The target was nuclear transport factor 2B-like from Rhodamnia argentea.

Target sequence: MTTIDGEIMDVHAVAKQFVENFYRTFDANIVDLANLYEEDALLILDGRRIQGKEGILAELTSLPFEQCEHHIATISCLRLGWLLVCVHGDIRLDGKEDALPFTQTFSLTPAPQGSFYIAVDVFLMNDHW

Starting nanobody, numbered sequentially along the chain: QVQLVESGGGLVQAGGSLRLSCAASGFTVSSNSMRWYRQAPGKEREWVAAIDRKGGITYYADSVKGRFTISRDNAKNTVYLQMNSLKPEDTAVYYCNVQKYERFLLGYDYWGQGTQVTVSA

Backbone model:
């Protein structure tokens, strides 16, 4: 049982809402993710470390695709002082049939109006296994 | 063959300005996100600015935002860093960078040799 601002929350429902919003925003316009990251957030992109919201957006907008579509298979979450959210799914790039499996983990901190900021974002492409 | 050649560095007094250039060959700057980094003596190389490949949207590290401007000239295949209101802490070797991808997330960084910027008090 987890509380924010003195209220009981369903951690899985919160995580699901965050994940759906994150990928909807990513697939629609990556630049709009700016509002989801803390100013000093950390991105680990398949092992590469990128520090700071501006650097993260610069990195994400440099990725080699014109269109992408995320499909989310599972969402796992745990409250450990922060909200930890782990996502498994796949990505289709530029309308290609081949989907690329991925894992992405978020460490979330509370933000105004019951939302969350991303403090840490770890993305791993599973096809490297 | 990818090459990046920086120029325009030098000695300047605090409060002054410099414009760095990065001439690219072996690829087109308009099709790639282009970046500037810097490395001060005894410190890690740090990201400074980027310009994305699509809409030309620019990004800046907090330490330079409002003072530095990244731009590109697609006809000359060149990227610029306009540095205004320079401070002694901006003293560093400045590097141009492009990351080229062979496939999604499998990318290689290409660096120029750098150009020295020294800002005196």
């Amino acid at each position: 049982m987890t509380t924010i601002d003195g209220e009981i929350m369903d951690v899985h429902a919160v995580a699901k809402q965050f994940v759906e919003n994150f990928y909807r925003t990513f697939d629609a316009n990556i630049v709009d993710l700016a509002n989801l990251y803390e100013e000093d957030a950390l991105l680990i992109l398949d092992g590469r470390r990128i520090q700071g919201k501006e650097g993260i957006l610069a990195e994400l907008t440099s990725l080699p695709f014109e269109q992408c579509e995320h499909h989310i298979a599972t969402i796992s979450c745990l409250r450990l002082g922060w909200l930890l959210v782990c996502v498994h799914g796949d990505i289709r790039l530029d309308g290609k049939e081949d989907a690329l499996p991925f894992t992405q983990t978020f460490s979330l901190t509370p933000a105004p109006q019951g939302s969350f900021y991303i403090a840490v974002d770890v993305f791993l492409m599973n096809d490297h296994w | 063959q990818v090459q990046l050649v920086e120029s325009g560095g030098g000695l300047v007094q605090a409060g002054g300005s410099l414009r760095l250039s990065c001439a690219a060959s072996g690829f087109t700057v308009s099709s790639n996100s282009m970046r500037w980094y810097r490395q001060a003596p005894g410190k890690e190389r740090e990201w400074v600015a980027a310009i994305d490949r699509k809409g030309g949207i620019t990004y800046y590290a907090d330490s330079v935002k409002g003072r530095f401007t990244i731009s590109r000239d697609n006809a000359k295949n060149t990227v610029y860093l306009q540095m205004n209101s320079l401070k002694p802490e901006d003293t560093a070797v400045y590097y141009c960078n492009v990351q080229k991808y062979e496939r999604f997330l499998l990318g290689y960084d290409y660096w120029g040799q750098g150009t020295q910027v020294t800002v005196s008090a």

Every structure and binding outcome described here was computed rather than measured.

The first candidate carried two substitutions in the binder's CDR2 loop, phenylalanine in place of Ala50 and asparagine in place of Lys54. Predicted binding was much weaker than for the starting design. Ala50 had only grazed target Ala58, and Lys54 had formed a salt bridge with target Glu66, but the altered binder could not be placed reliably. Crowding by the ring or loss of the charge could have been responsible.

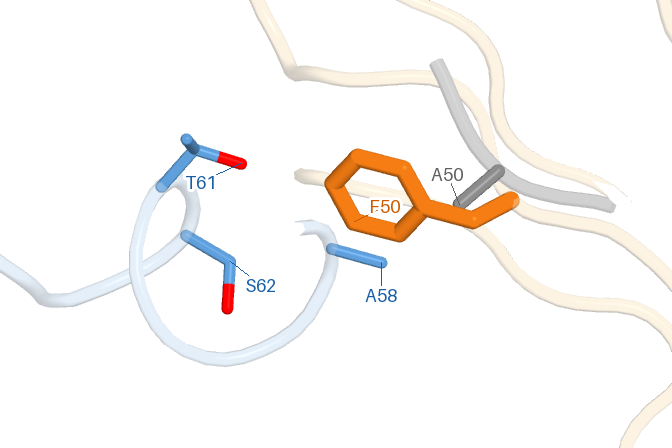
Phenylalanine in place of Ala50 near target Ala58, Thr61 and Ser62, with the old side chain gray, the new one orange and target residues blue. Throughout, dashed lines are the polar contacts of just the one model drawn; a bond that most other predictions lack is treated as absent in the text.

Glycine in place of Asp52 and lysine in place of Arg53, also in CDR2, made predicted binding far weaker. Asp52 had lightly touched target Thr61, while Arg53 had hydrogen-bonded to the target backbone at Leu63 and Phe65 and paired with Glu66. No dependable complex emerged. Lysine may have lacked the hydrogen-bonding reach of arginine, or glycine may have loosened the loop.

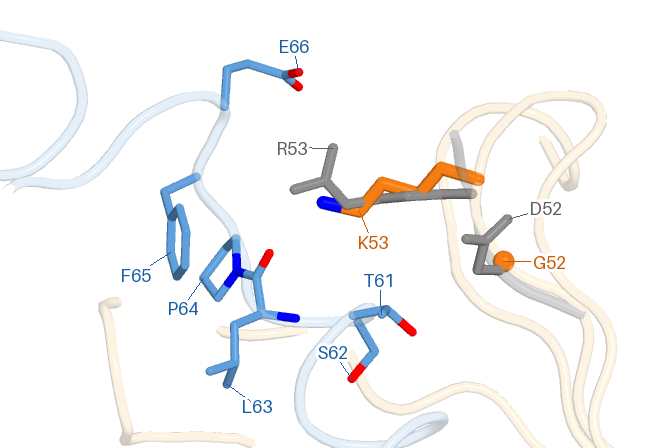
Lysine in place of Arg53 and glycine in place of Asp52, laid onto the earlier pose beside target Thr61 through Glu66.

With phenylalanine in place of Tyr101 in CDR3, predicted binding was about the same. Both rings rested against target Pro64, suggesting that the hydroxyl added little. The starting sequence remained the working design.

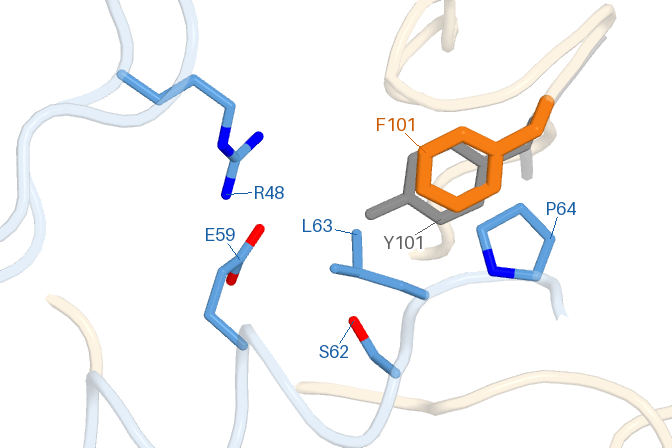
Phenylalanine in place of Tyr101, near target Ser62, Leu63 and Pro64.

Tyrosine in place of Gly107 in CDR3 gave stronger predicted binding. Glycine had made no lasting contact, whereas tyrosine lay against Arg48, on a target strand, and hydrogen-bonded to it. A ring with a polar tip suits the flat, hydrogen-bonding end of arginine, which probably explained the gain. Tyr107 entered the working design.

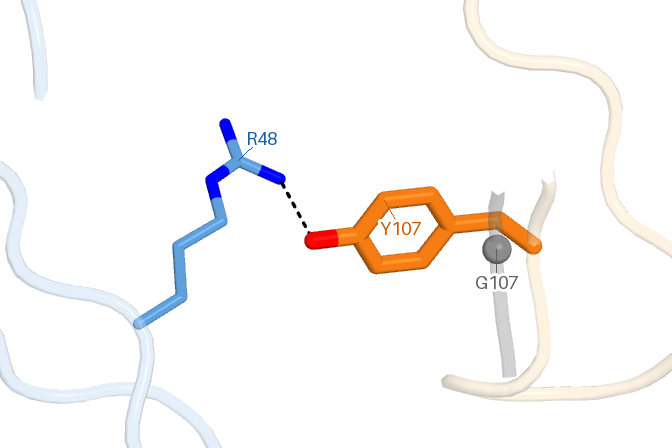
Tyrosine in place of Gly107, beside target Arg48.

The next candidate combined serine in place of Arg53 with arginine in place of Tyr107, and its predicted binding was weaker. The short serine lost the bonds to the target backbone and the salt bridge to Glu66. Arg107 paired with target Glu59 and still lay against target Arg48, but brought like charges together there. Elsewhere, binder Lys54 lost its bridge to Glu66 and binder Gln99 its hydrogen bond to Arg48, although binder Arg35 gained one to the backbone of target Ala58. The losses apparently outweighed the gains, though neither substitution could be blamed alone.

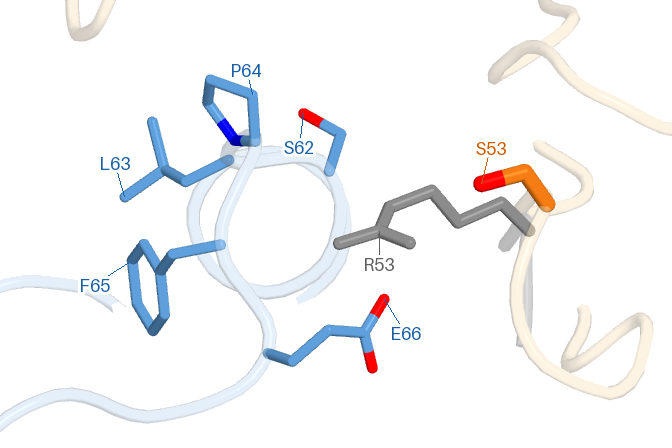
Serine in place of Arg53, near target Leu63, Phe65 and Glu66.

Leucine in place of Tyr59 in CDR2, together with tyrosine in place of Phe104 in CDR3, weakened predicted binding greatly. Tyr59 had covered Glu54, Leu57 and Ala58 on a target helix. Phe104 had sat in a hydrophobic pocket formed by target Leu63, Pro64, Phe65, Leu93, Leu100 and Met125. The candidate's position on the target was uncertain. Burying a hydroxyl among nonpolar groups may have been costly, as may removing the broad ring from the helix.

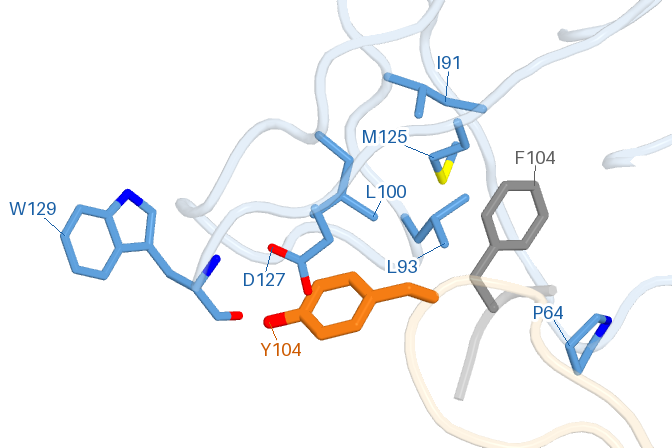
Tyrosine in place of Phe104, with target Pro64, Ile91, Leu93, Leu100 and Met125.

When leucine was put in place of both Tyr101 and Phe104, predicted binding was much weaker. In the working design, Tyr101 had leaned on target Leu63 and Pro64 while Phe104 occupied the neighboring pocket. The leucines yielded no trustworthy arrangement, suggesting that at least one position needed the size or flatness of a ring as well as hydrophobicity.

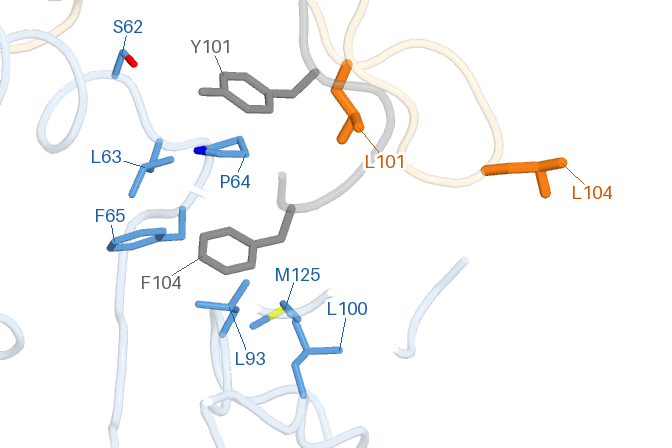
Leucine in place of Phe104 and Tyr101, laid onto the earlier pose near target Leu63, Pro64, Phe65 and Leu93.

Isoleucine in place of Asp52 in CDR2 strengthened predicted binding. Where aspartate had hardly reached target Thr61, isoleucine fitted against both Ala58 and Thr61 on the helix. Binder Ser33 also went from simply touching target Ser62 to hydrogen-bonding with it. The methyl groups of alanine and threonine probably suited a nonpolar neighbor better than a charged one. The working design now carried Ile52 and Tyr107.

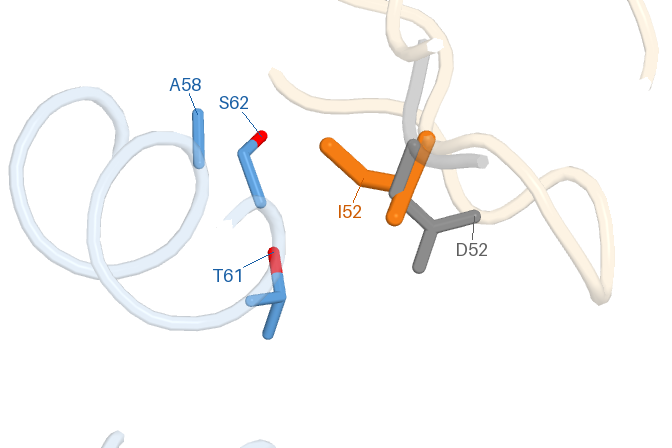
Isoleucine in place of Asp52, beside target Ala58, Thr61 and Ser62.

Leucine in place of Ile52 left predicted binding far weaker. Isoleucine had nestled against target Ala58 and Thr61, but with its isomer the complex could not be modelled with confidence. Since the two are similarly hydrophobic, shape was the likely cause: leucine branches one carbon farther from the backbone, where its methyl groups may have fitted less well than even the original aspartate's flat carboxylate.

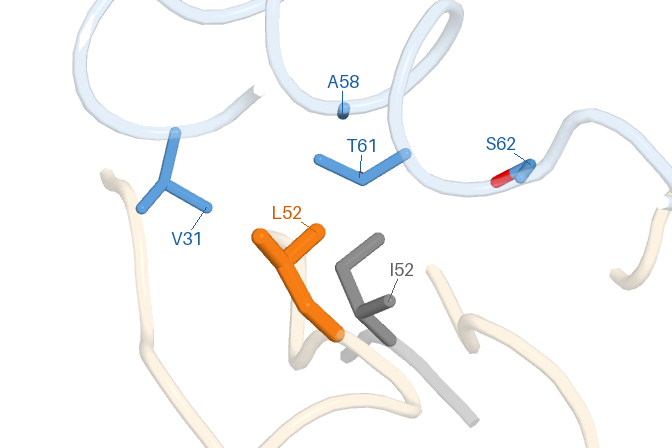
Leucine in place of Ile52, near target Val31, Ala58, Thr61 and Ser62.

For a candidate with arginine in place of Gln99 and glycine in place of Arg103, both in CDR3, predicted binding was stronger. Gln99 had made only marginal contact with target Arg48 and Glu59. Arg99 formed a salt bridge with Glu59, despite lying near the positive Arg48, and binder Arg35 gave up its own bridge to that glutamate. Binder position 103 merely brushed target Pro64 before and after. The new bridge was a plausible contributor, but glycine might also have helped by changing the loop's charge or flexibility. Both substitutions joined the working design.

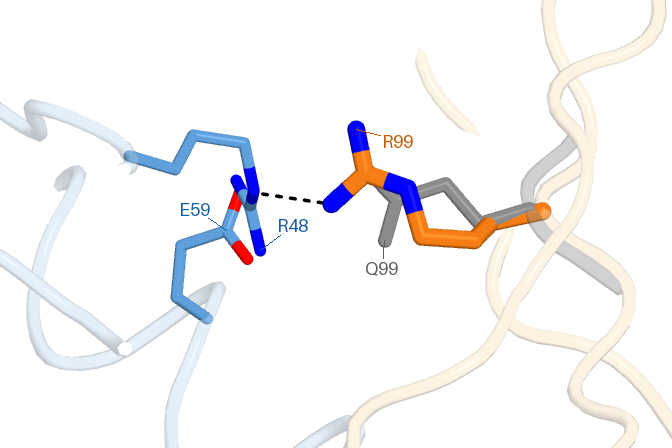
Arginine in place of Gln99, with target Arg48 and Glu59.

With isoleucine in place of Tyr101, predicted binding became much weaker. The tyrosine had lain against target Leu63 and Pro64, and without it no reliable placement was found. Given that phenylalanine had been tolerated, this position seemed to need an aromatic face, a common partner for proline. The earlier leucine candidate fitted that reading, although it had also lacked Phe104.

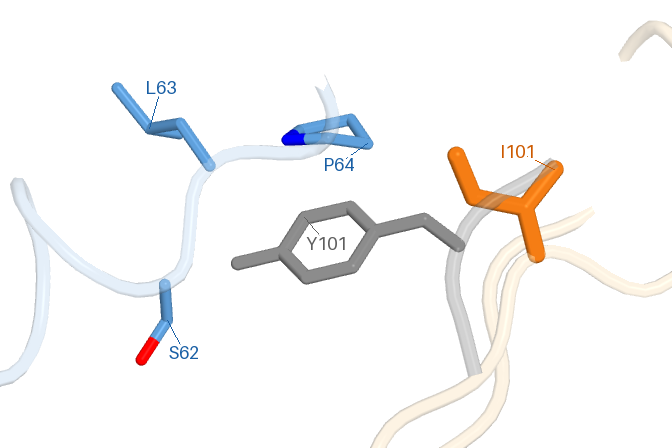
Isoleucine in place of Tyr101, laid onto the earlier pose beside target Ser62, Leu63 and Pro64.

Lysine in place of Arg99 weakened predicted binding. Lysine stayed close to the like charge of target Arg48 but made no salt bridge with target Glu59. Binder Arg35 regained that bridge, and binder Asp62 no longer sat near the negative target Glu39, yet these shifts did not compensate. Arginine's longer, forked side chain presumably reached Glu59 more readily, so that positive charge alone was insufficient.

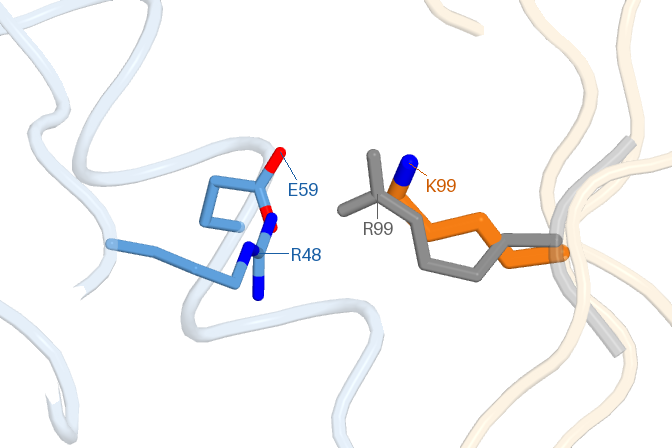
Lysine in place of Arg99, with target Arg48 and Glu59.

Threonine in place of Glu102 in CDR3 left predicted binding essentially unchanged. Neither residue engaged the target consistently, and the working design kept its glutamate.

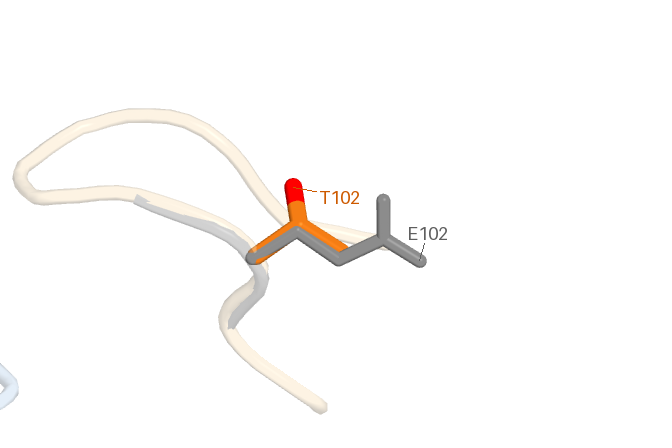
Threonine in place of Glu102, with no target residue close enough to draw.

Glutamine in place of the binder's Gly55, in CDR2, made little difference to predicted binding. Like glycine, the longer side chain found no stable partner on the target, and it was not adopted.

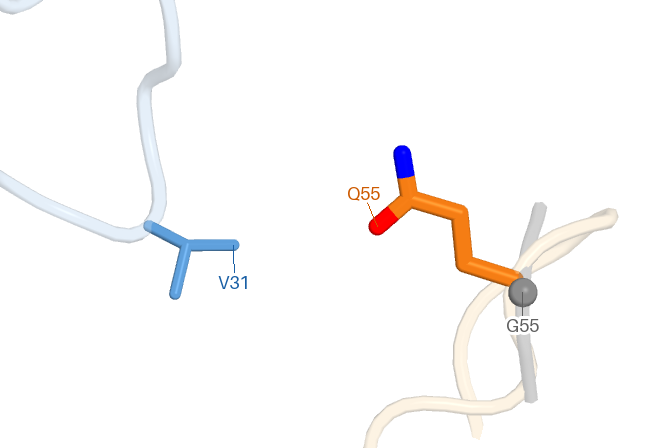
Glutamine in place of binder Gly55, with target Val31.

With threonine in place of both Leu106 and Tyr108 in CDR3, predicted binding stayed about level. Although these positions flanked binder Tyr107, neither held a contact with the target before or after, which probably explained their tolerance. The substitutions were not carried forward.

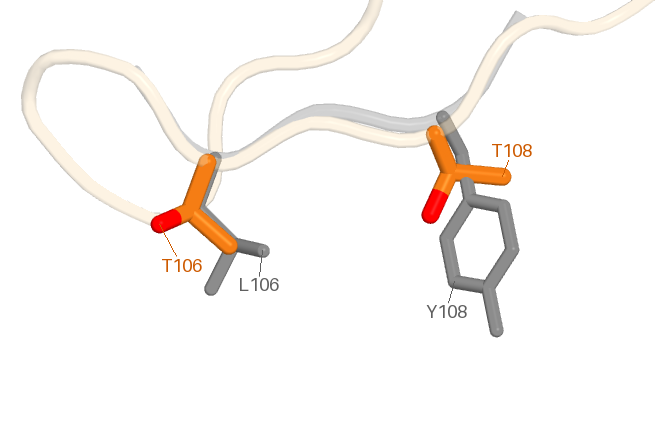
Threonine in place of Leu106 and Tyr108, with no target residue near enough to show.

The best design overall therefore carried isoleucine in place of Asp52, arginine in place of Gln99, glycine in place of Arg103 and tyrosine in place of Gly107. Its predicted binding was much stronger than that of the starting nanobody, and its interface was modelled with confidence.

Final sequence: QVQLVESGGGLVQAGGSLRLSCAASGFTVSSNSMRWYRQAPGKEREWVAAIIRKGGITYYADSVKGRFTISRDNAKNTVYLQMNSLKPEDTAVYYCNVRKYEGFLLYYDYWGQGTQVTVSA

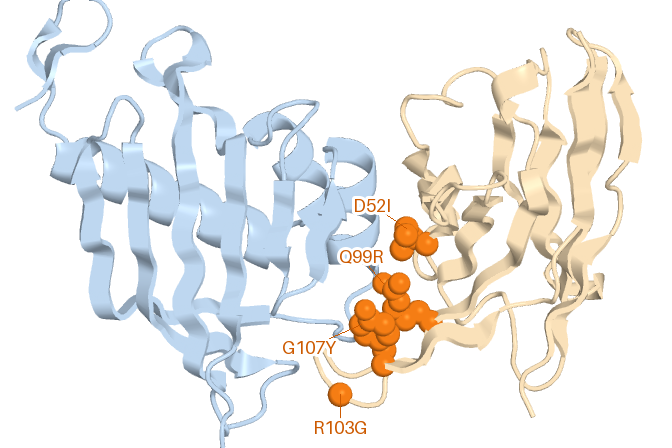
The whole final complex, with the target pale blue, the binder pale orange and the side chains that differ from the start as orange spheres.

Taken together, the predictions favored a binder whose CDR3 covered the target's hydrophobic patch. Position 101 called for an aromatic ring against target Leu63 and Pro64. Phe104 filled the adjacent pocket, and Leu105, which was never varied, lay against target Leu45, Asp46 and Phe123. Nearby, the favored partners were tyrosine at 107 for target Arg48 and arginine at 99 for target Glu59, the latter tested only alongside Gly103.

Along the target helix, the models preferred isoleucine at binder position 52, with binder Trp47 and Tyr59 providing further packing. Polar contacts completed the interface: binder Ser33 and Arg35 bonded to target Ser62, binder Arg53 and Lys54 paired with target Glu66, and binder Lys65 and the Tyr60 backbone held target Glu54.

The predictions argued against leucine at 52, isoleucine at 101 and lysine at 99, so similar hydrophobicity or charge did not guarantee a safe replacement. They also suggested caution over adding bulk at 50 or replacing binder Arg53, Lys54, Tyr59 or Phe104, although that evidence came only from paired substitutions. Binder positions 55, 102, 106 and 108 accepted the substitutions tried, with little change in predicted binding.